The target is an NTP pyrophosphohydrolase from Clostridia, possibly a single domain of it: MDDRIVYDGWLKVVQRTVNGKVYDILKDHDAVSAIIVNENNEILLVKQFRPALLETTLEIPAGTLDIKEESEIDCLLRELKEETGISFSNAKIEHVFSYKPMMGFSNSLMKVYLIRTEKERLISNVIHDEDVYEAKWVGIEEIGEKILSGEILDVKVILAYYYLKASCNV

The starting binder is a nanobody: EVQLVESGGGLVQAGGSLGLSCSASGLIFSTNGFGWYRQAPGKQREFVARILSDGTTNYADTVKGRFTISRDNAKNTVYLQMNSLKPEDTAVYYCSSKYNGRGRYWGQGTLVTVSS

In silico complex, binder last:
């Protein structure tokens, strides 16, 4: 083990020696996210402020696996309730793919799940999350337009869009 | 290092009022949202109120109309004004915020006891 810790916060930076060369490595947390699709081909997105960008973004809901002994599904369900105000505890949840956001310097993994819902009702539930302004349904064609215009830059949304498009084009 | 420090808890009679404060450091206050949660003995921690960086607020149904959350960006402080207090409001009150929108930080809590 050649890792030397150089920053030890919520994120951790280590220096790793491989074949005599030193690399800066970001030790980030794994995460879960959900593509939530309704009968009208709309995806549930959250509008949230990202301090790293000083911007408000449109993203699919996601949660960080930073609670010991919490399963991935339990983390997802808790974060969905906090960010959208909606309980999905009785929903069918299917893992559909995973990806590594920044393999060049980070070890984090994003697991992506699919939830198909037949309900269109937004329950007047309070969003509890400290950074999420709203959750809203956005049609898949509008998402495609926002991706092409650069308004949506979240990789999770881009992957969700193309995943759903590929699933329709058998 | 993110630190959230609550103050202002204490004993108050039913129908009374109490103001809580939360001092925040180790983050850029003006760009972060904050929340208040509470935990009564033997119960799960529950949402009370939140305030976003743009001043948007939301409240749990059980406190709506009685509690007011506010923020002072110049003092790096979040407030919870609690009016018309009930014995059911007895709990430890926690301030919360997220780091980079991902990891939630909690204060140590301040006890509020509402006597009948």
């Amino acid at each position: 083990m050649d890792d030397r810790i150089v920053y030890d916060g919520w994120l951790k930076v280590v220096q790793r020696t491989v074949n005599g060369k030193v690399y800066d490595i970001l030790k980030d947390h794994d995460a879960v996210s959900a593509i939530i699709v309704n009968e009208n081909n709309e995806i549930l997105l959250v509008k949230q402020f990202r301090p790293a960008l000083l911007e408000t973004t449109l993203e699919i809901p996601a949660g960080t696996l930073d609670i010991k002994e919490e399963s991935e599904i339990d983390c997802l369900l808790r974060e969905l309730k906090e960010e959208t105000g909606i309980s999905f505890s009785n929903a069918k949840i299917e893992h559909v793919f995973s990806y590594k956001p920044m393999m060049g310097f980070s070890n984090s993994l994003m697991k992506v799940y699919l939830i198909r819902t037949e309900k269109e009702r937004l329950i007047s539930n309070v969003i509890h999350d400290e950074d999420v302004y709203e959750a809203k349904w956005v049609g898949i064609e509008e998402i495609g337009e926002k991706i092409l215009s650069g308004e949506i830059l979240d990789v999770k949304v881009i992957l969700a869009y193309y995943y759903l498009k590929a699933s329709c084009n058998v | 290092e993110v630190q959230l420090v609550e103050s202002g808890g204490g004993l108050v009679q039913a129908g009374g009022s109490l103001g809580l404060s939360c001092s925040a450091s180790g983050l850029i206050f003006s760009t972060n949202g904050f929340g208040w949660y509470r935990q009564a003995p033997g119960k799960q921690r529950e949402f009370v109120a939140r305030i976003l960086s743009d001043g948007t607020t939301n409240y749990a149904d059980t406190v709506k109309g009685r509690f007011t959350i506010s923020r002072d960006n110049a003092k790096n402080t979040v407030y919870l004004q609690m009016n018309s207090l009930k014995p059911e409001d007895t709990a430890v009150y926690y301030c919360s915020s997220k780091y980079n929108g991902r990891g939630r930080y909690w204060g140590q809590g301040t006890l509020v006891t509402v006597s009948s």

Residues are numbered sequentially along each chain, not by an antibody scheme. The site centres on an acidic stretch of the target from Val126 to Tyr133, which the binder meets with all three CDRs and framework Phe47. CDR3 also reaches the target's Trp10, Asp28 and Thr64, and the helical Glu79 and Glu82. All structures and effects on binding here are computed from a model of the interface, and none is measured.

## Serine 97 to histidine

Changing serine 97 to histidine in CDR3 is expected to reduce affinity sharply. The serine only grazes target Glu130, and with histidine the model cannot place the binder with confidence. The position may lack room for a ring. The starting design remains the running best.

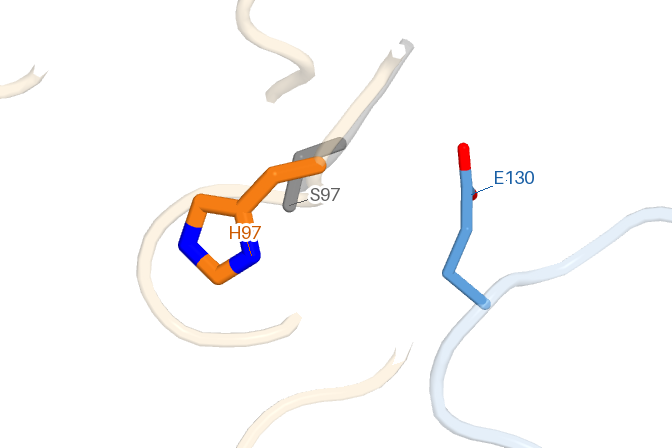
Serine 97 to histidine beside target Glu130, with the old side chain gray, the new one orange and target residues blue. The close-ups each come from a single predicted structure, whose polar contacts are dashed; the discussion ignores those that don't recur across predictions.

## Glycine 35 to phenylalanine, serine 96 to glycine

With glycine 35 to phenylalanine in CDR1 and serine 96 to glycine in CDR3, computed binding goes down. Ser96's hydrogen bond to target Glu130 disappears, and neither new residue keeps a steady contact. The pose shifts, bringing framework Tyr37 against target Glu82 while binder Arg50 loses contact with Ile127 and Val132. Either mutation could be responsible, and both are dropped.

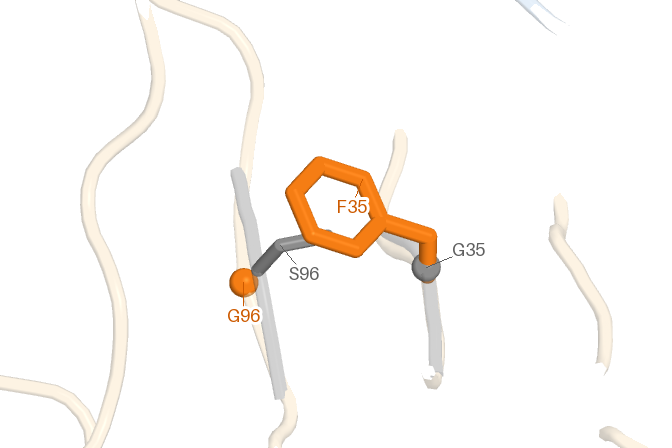
Glycine 35 to phenylalanine and serine 96 to glycine, with the old binder laid onto the new pose.

## Glycine 103 to aspartate

The glycine 103 to aspartate mutant comes out far behind in the prediction. This CDR3 glycine brushes the target's Trp10 and Asp66, whereas the mutant has no reliable pose. A carboxylate near Asp66 may be repelled, or the loop may need glycine's small size and flexibility.

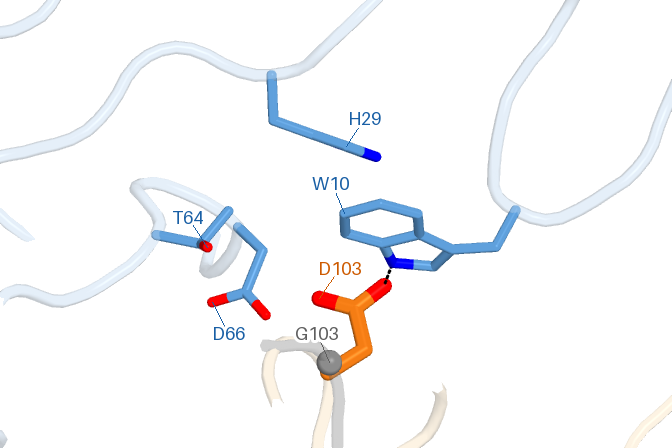
Glycine 103 to aspartate, with target Trp10, His29, Thr64 and Asp66.

## Arginine 104 to serine

Mutating arginine 104 to serine in CDR3 is expected to reduce affinity. The arginine forms salt bridges with the target's Glu82 and Glu130, while serine merely skims Asp66. Binder Arg102 also loses its hydrogen bond to target Thr64. The salt bridges apparently outweigh any repulsion from nearby target Arg78, so the arginine stays.

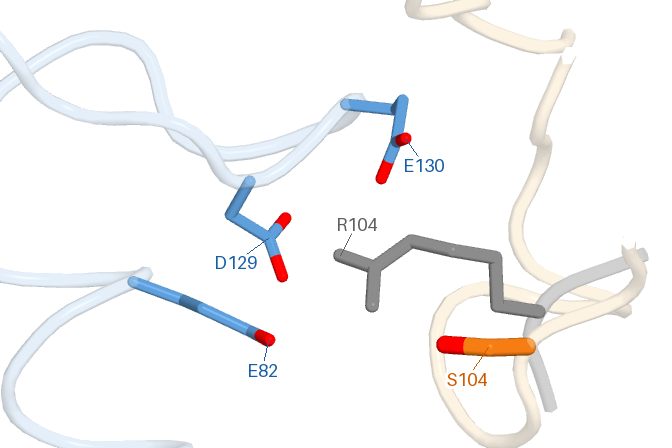
Arginine 104 to serine, with target Glu82, Asp129 and Glu130.

## Arginine 50 to tyrosine, leucine 52 to phenylalanine

Together, arginine 50 to tyrosine and leucine 52 to phenylalanine in CDR2 come out behind in the prediction. The arginine hydrogen-bonds to the target backbone at Ile127, Asp129 and Val132, while tyrosine instead rests on His128 and bonds to Glu130. Phe52 keeps the leucine's contact with Glu130 but loses Asp131 and Tyr133, and the pose shifts. Tyrosine probably cannot replace a guanidinium group that reaches several backbone carbonyls, though this mutant does not separate the two effects.

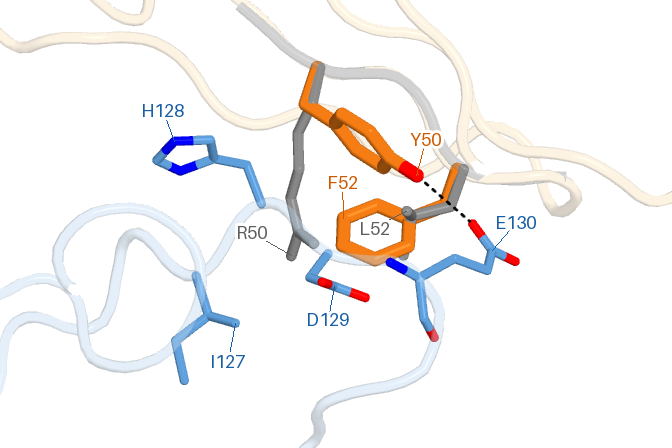
Arginine 50 to tyrosine and leucine 52 to phenylalanine near target residues Ile127 to Glu130, with the old binder laid onto the new pose.

## Arginine 102 to tyrosine, glycine 103 to phenylalanine

Computed binding falls steeply with arginine 102 to tyrosine and glycine 103 to phenylalanine. Arg102 lies against target Trp10, pairs with Asp28 and hydrogen-bonds to Thr64. The mutant gives up that charge and puts a ring where glycine was, and no dependable pose emerges. Either change might suffice.

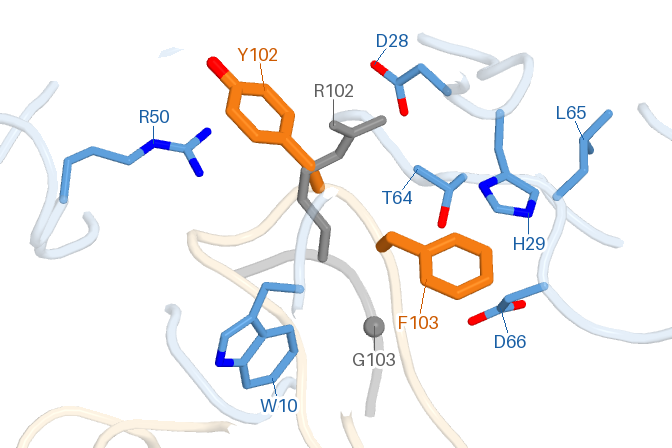
Arginine 102 to tyrosine and glycine 103 to phenylalanine, with target residues including Trp10, Asp28, Thr64 and Asp66.

## Asparagine 58 to aspartate

Changing asparagine 58 to aspartate in CDR2 is expected to enhance affinity. Both side chains sit against target Val126, and the only added contact is elsewhere, between binder Tyr105 and target Trp10. That contact also appears in the Ser104 mutant, so the contacts do not really explain the gain. The Asp58 mutant becomes the running best.

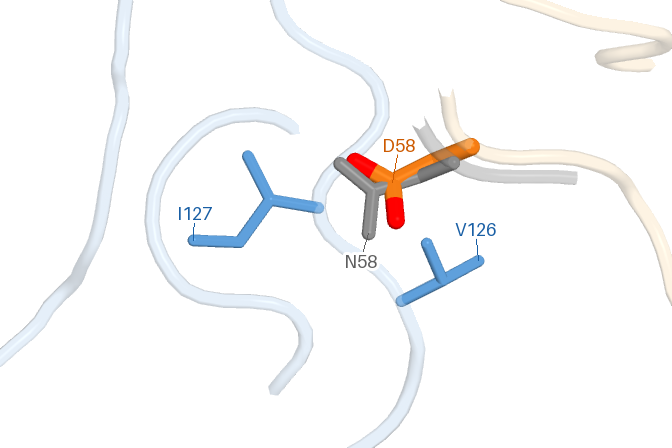
Asparagine 58 to aspartate, with target Val126 and Ile127.

## Glycine 33 to aspartate, aspartate 54 to proline

Glycine 33 to aspartate in CDR1, combined with aspartate 54 to proline in CDR2, lowers computed binding. The glycine's backbone hydrogen bond to target Asp131 gives way to a contact between Asp33 and Glu130, a plausibly unfavorable meeting of acids. Proline loses Asp54's contact with target Tyr133. The pose shifts, and binder Arg50 lets go of Ile127. Neither mutation is kept.

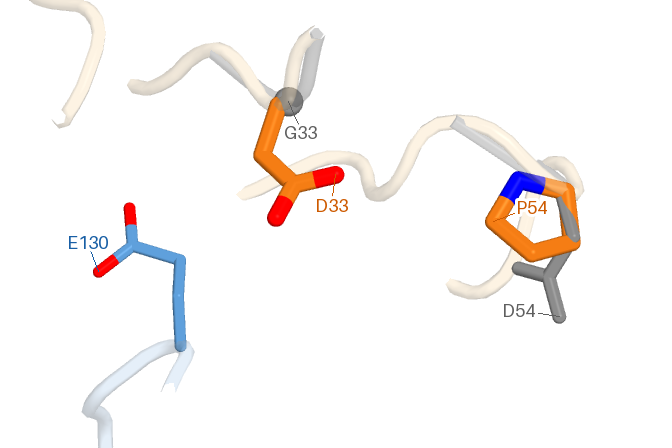
Glycine 33 to aspartate and aspartate 54 to proline, with target Glu130 and the old binder laid onto the new pose.

## Threonine 31 to phenylalanine, arginine 104 to histidine

A mutant carrying threonine 31 to phenylalanine and arginine 104 to histidine lands well behind the running best in the prediction. In CDR1, position 31 trades target Phe49 for Leu54. His104 hydrogen-bonds to Glu130 but lacks the arginine's salt bridges to Glu82, Asp129 and Glu130. As with serine, a shorter and largely neutral side chain seems ill suited to this acidic patch, although Phe31 may share the cost.

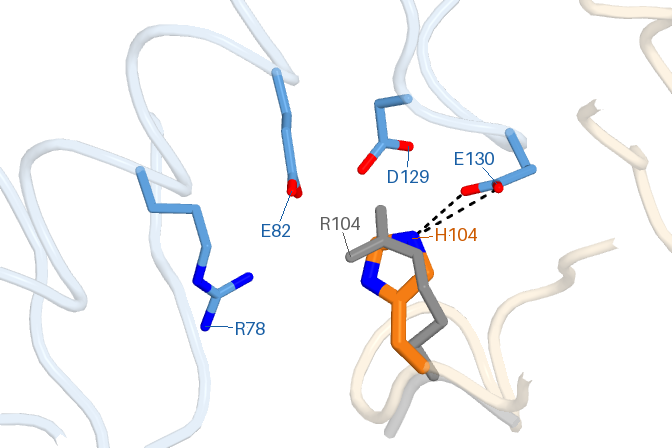
Arginine 104 to histidine, with target Arg78, Glu82, Asp129 and Glu130.

## Leucine 52 to phenylalanine, serine 97 to isoleucine

Pairing leucine 52 to phenylalanine with serine 97 to isoleucine is expected to reduce affinity greatly. Phe52 keeps the leucine's partners and adds target Val132, while Ile97, like serine, hardly reaches Glu130. Around them, the binder loses hydrogen bonds from Gly33 to Asp131 and from Ser53 to Tyr133. Extra bulk at either position may disturb how the loops sit.

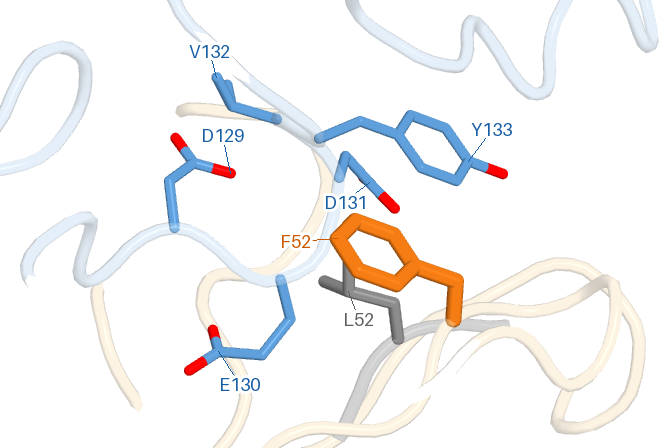
Leucine 52 to phenylalanine, with target residues Asp129 to Tyr133.

## Glycine 33 to serine

With glycine 33 to serine, computed binding goes down. Serine hydrogen-bonds to target Glu130 in place of the backbone bond to Asp131. The pose shifts much as it does with Asp33, parting binder Thr31 from Phe49 and binder Arg50 from Ile127. Since serine is neutral, the likely difficulty is having any side chain here.

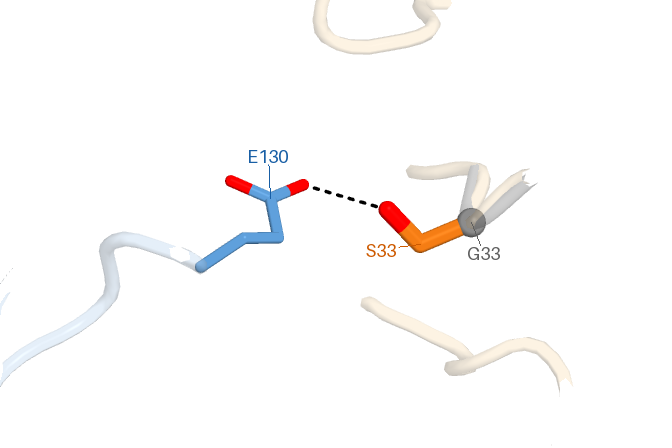
Glycine 33 to serine near target Glu130, with the old binder laid onto the new pose.

## Serine 97 to histidine, tyrosine 99 to glycine

The combination of serine 97 to histidine and tyrosine 99 to glycine comes out far behind in the prediction. Glycine removes the ring that lies against target Trp10, His97 finds no stable partner, and Ser96 loses its bond to Glu130. Histidine alone already fares badly, so the worth of Tyr99 remains uncertain.

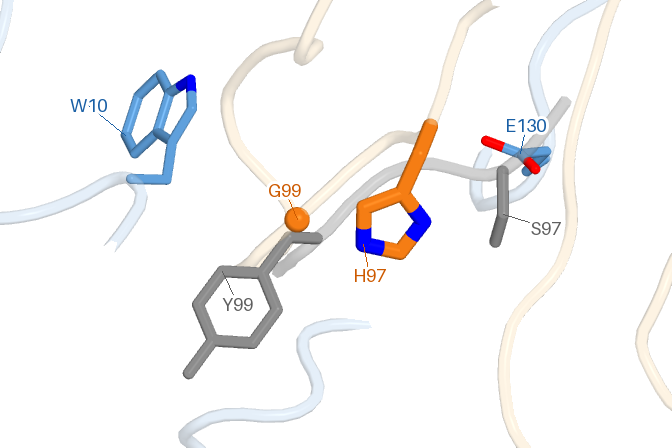
Serine 97 to histidine and tyrosine 99 to glycine, with target Trp10 and Glu130.

## Glycine 35 to glutamine, glycine 103 to threonine

Computed binding drops markedly with glycine 35 to glutamine and glycine 103 to threonine. Yet both make new contacts: Gln35 hydrogen-bonds to the target's His128 backbone and Glu130, and Thr103 to Trp10 and Asp66. Meanwhile Gly33 loses its bond to Asp131, and Ser53 its bond to Tyr133. Filling these spaces may strain the fit, which would agree with the other mutants at position 103.

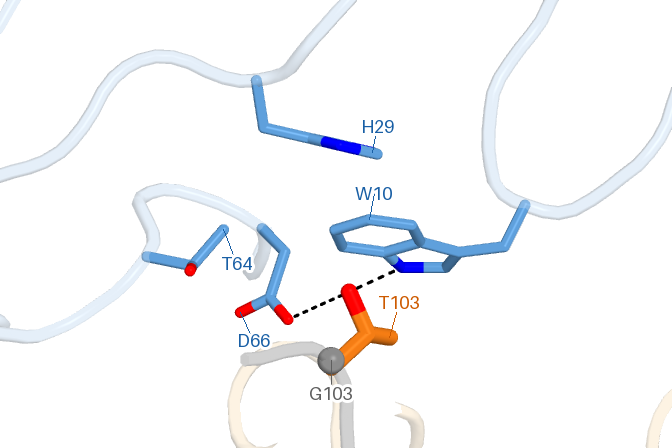
Glycine 103 to threonine, with target Trp10, His29, Thr64 and Asp66.

## Leucine 52 to methionine

Leucine 52 to methionine is expected to reduce affinity by a wide margin. Methionine retains the target's Glu130, Asp131 and Tyr133 and adds Val132, but the binder loses contacts from Thr31 to Phe49, Gly33 to Asp131 and Arg50 to His128. Taken with the phenylalanine mutants, this suggests that leucine's compact, branched shape matters more than longer reach.

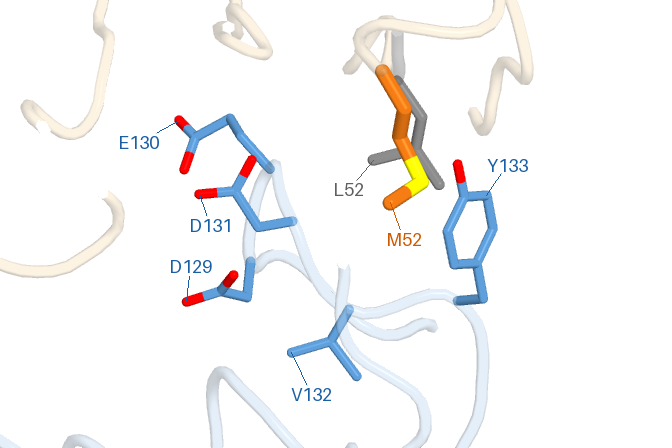
Leucine 52 to methionine, with target residues Asp129 to Tyr133.

## Glycine 35 to serine, asparagine 100 to leucine

With glycine 35 to serine and asparagine 100 to leucine, computed binding goes up. Ser35 rests against target Glu130 and hydrogen-bonds to it, where glycine only grazes it. In CDR3, Leu100 stays peripheral, adding a light touch on target Leu11 to those on the target's Arg50 and Pro51. Lys98 gains a salt bridge to Glu82, while the bonds from Gly33 to Asp131 and Ser96 to Glu130 are lost. Serine may be small enough to fit where phenylalanine and glutamine are not, but neither mutation can take sole credit. Both are carried forward.

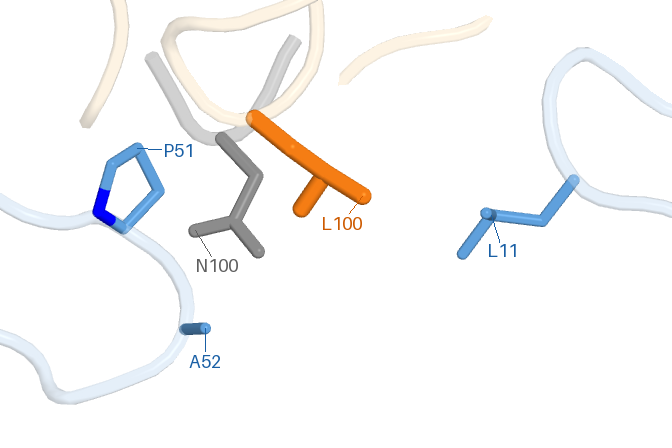
Asparagine 100 to leucine, with target Leu11, Pro51 and Ala52.

## The resulting design

The best design overall carries Ser35, Asp58 and Leu100. It has a confidently modelled interface and comes out far ahead of the start in the prediction: EVQLVESGGGLVQAGGSLGLSCSASGLIFSTNGFSWYRQAPGKQREFVARILSDGTTDYADTVKGRFTISRDNAKNTVYLQMNSLKPEDTAVYYCSSKYLGRGRYWGQGTLVTVSS

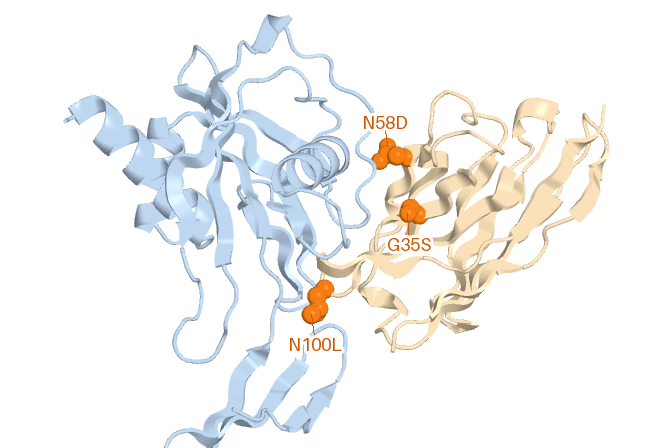
The final complex, with the target pale blue, the binder pale orange and the side chains that differ from the start as orange spheres.

## What this target wants

The predictions favor long, positively charged binder side chains against this acidic site. Arg104 pairs with the target's Glu82 and Glu130, and is the best supported by a single mutation. Lys98, never mutated here, meets Glu79, Glu82, Glu83 and Asp129. Arg102 pairs with Asp28, and Arg50 holds the target backbone at Ile127, Asp129 and Val132.

Around these charges, the favored design lays Tyr99 and Tyr105 against target Trp10, Phe47 against Val126 and His128, and Leu52 against Tyr133. It has aspartate at 58, and a small hydrogen-bond donor at 35 together with leucine at 100.

The predictions argue against replacing the glycines at 33 and 103, putting larger residues at 97, substituting Leu52 with methionine or phenylalanine, and removing the charge at 104. They also warn against judging a mutation by its new contacts alone, since several mutants gain contacts while computed binding falls.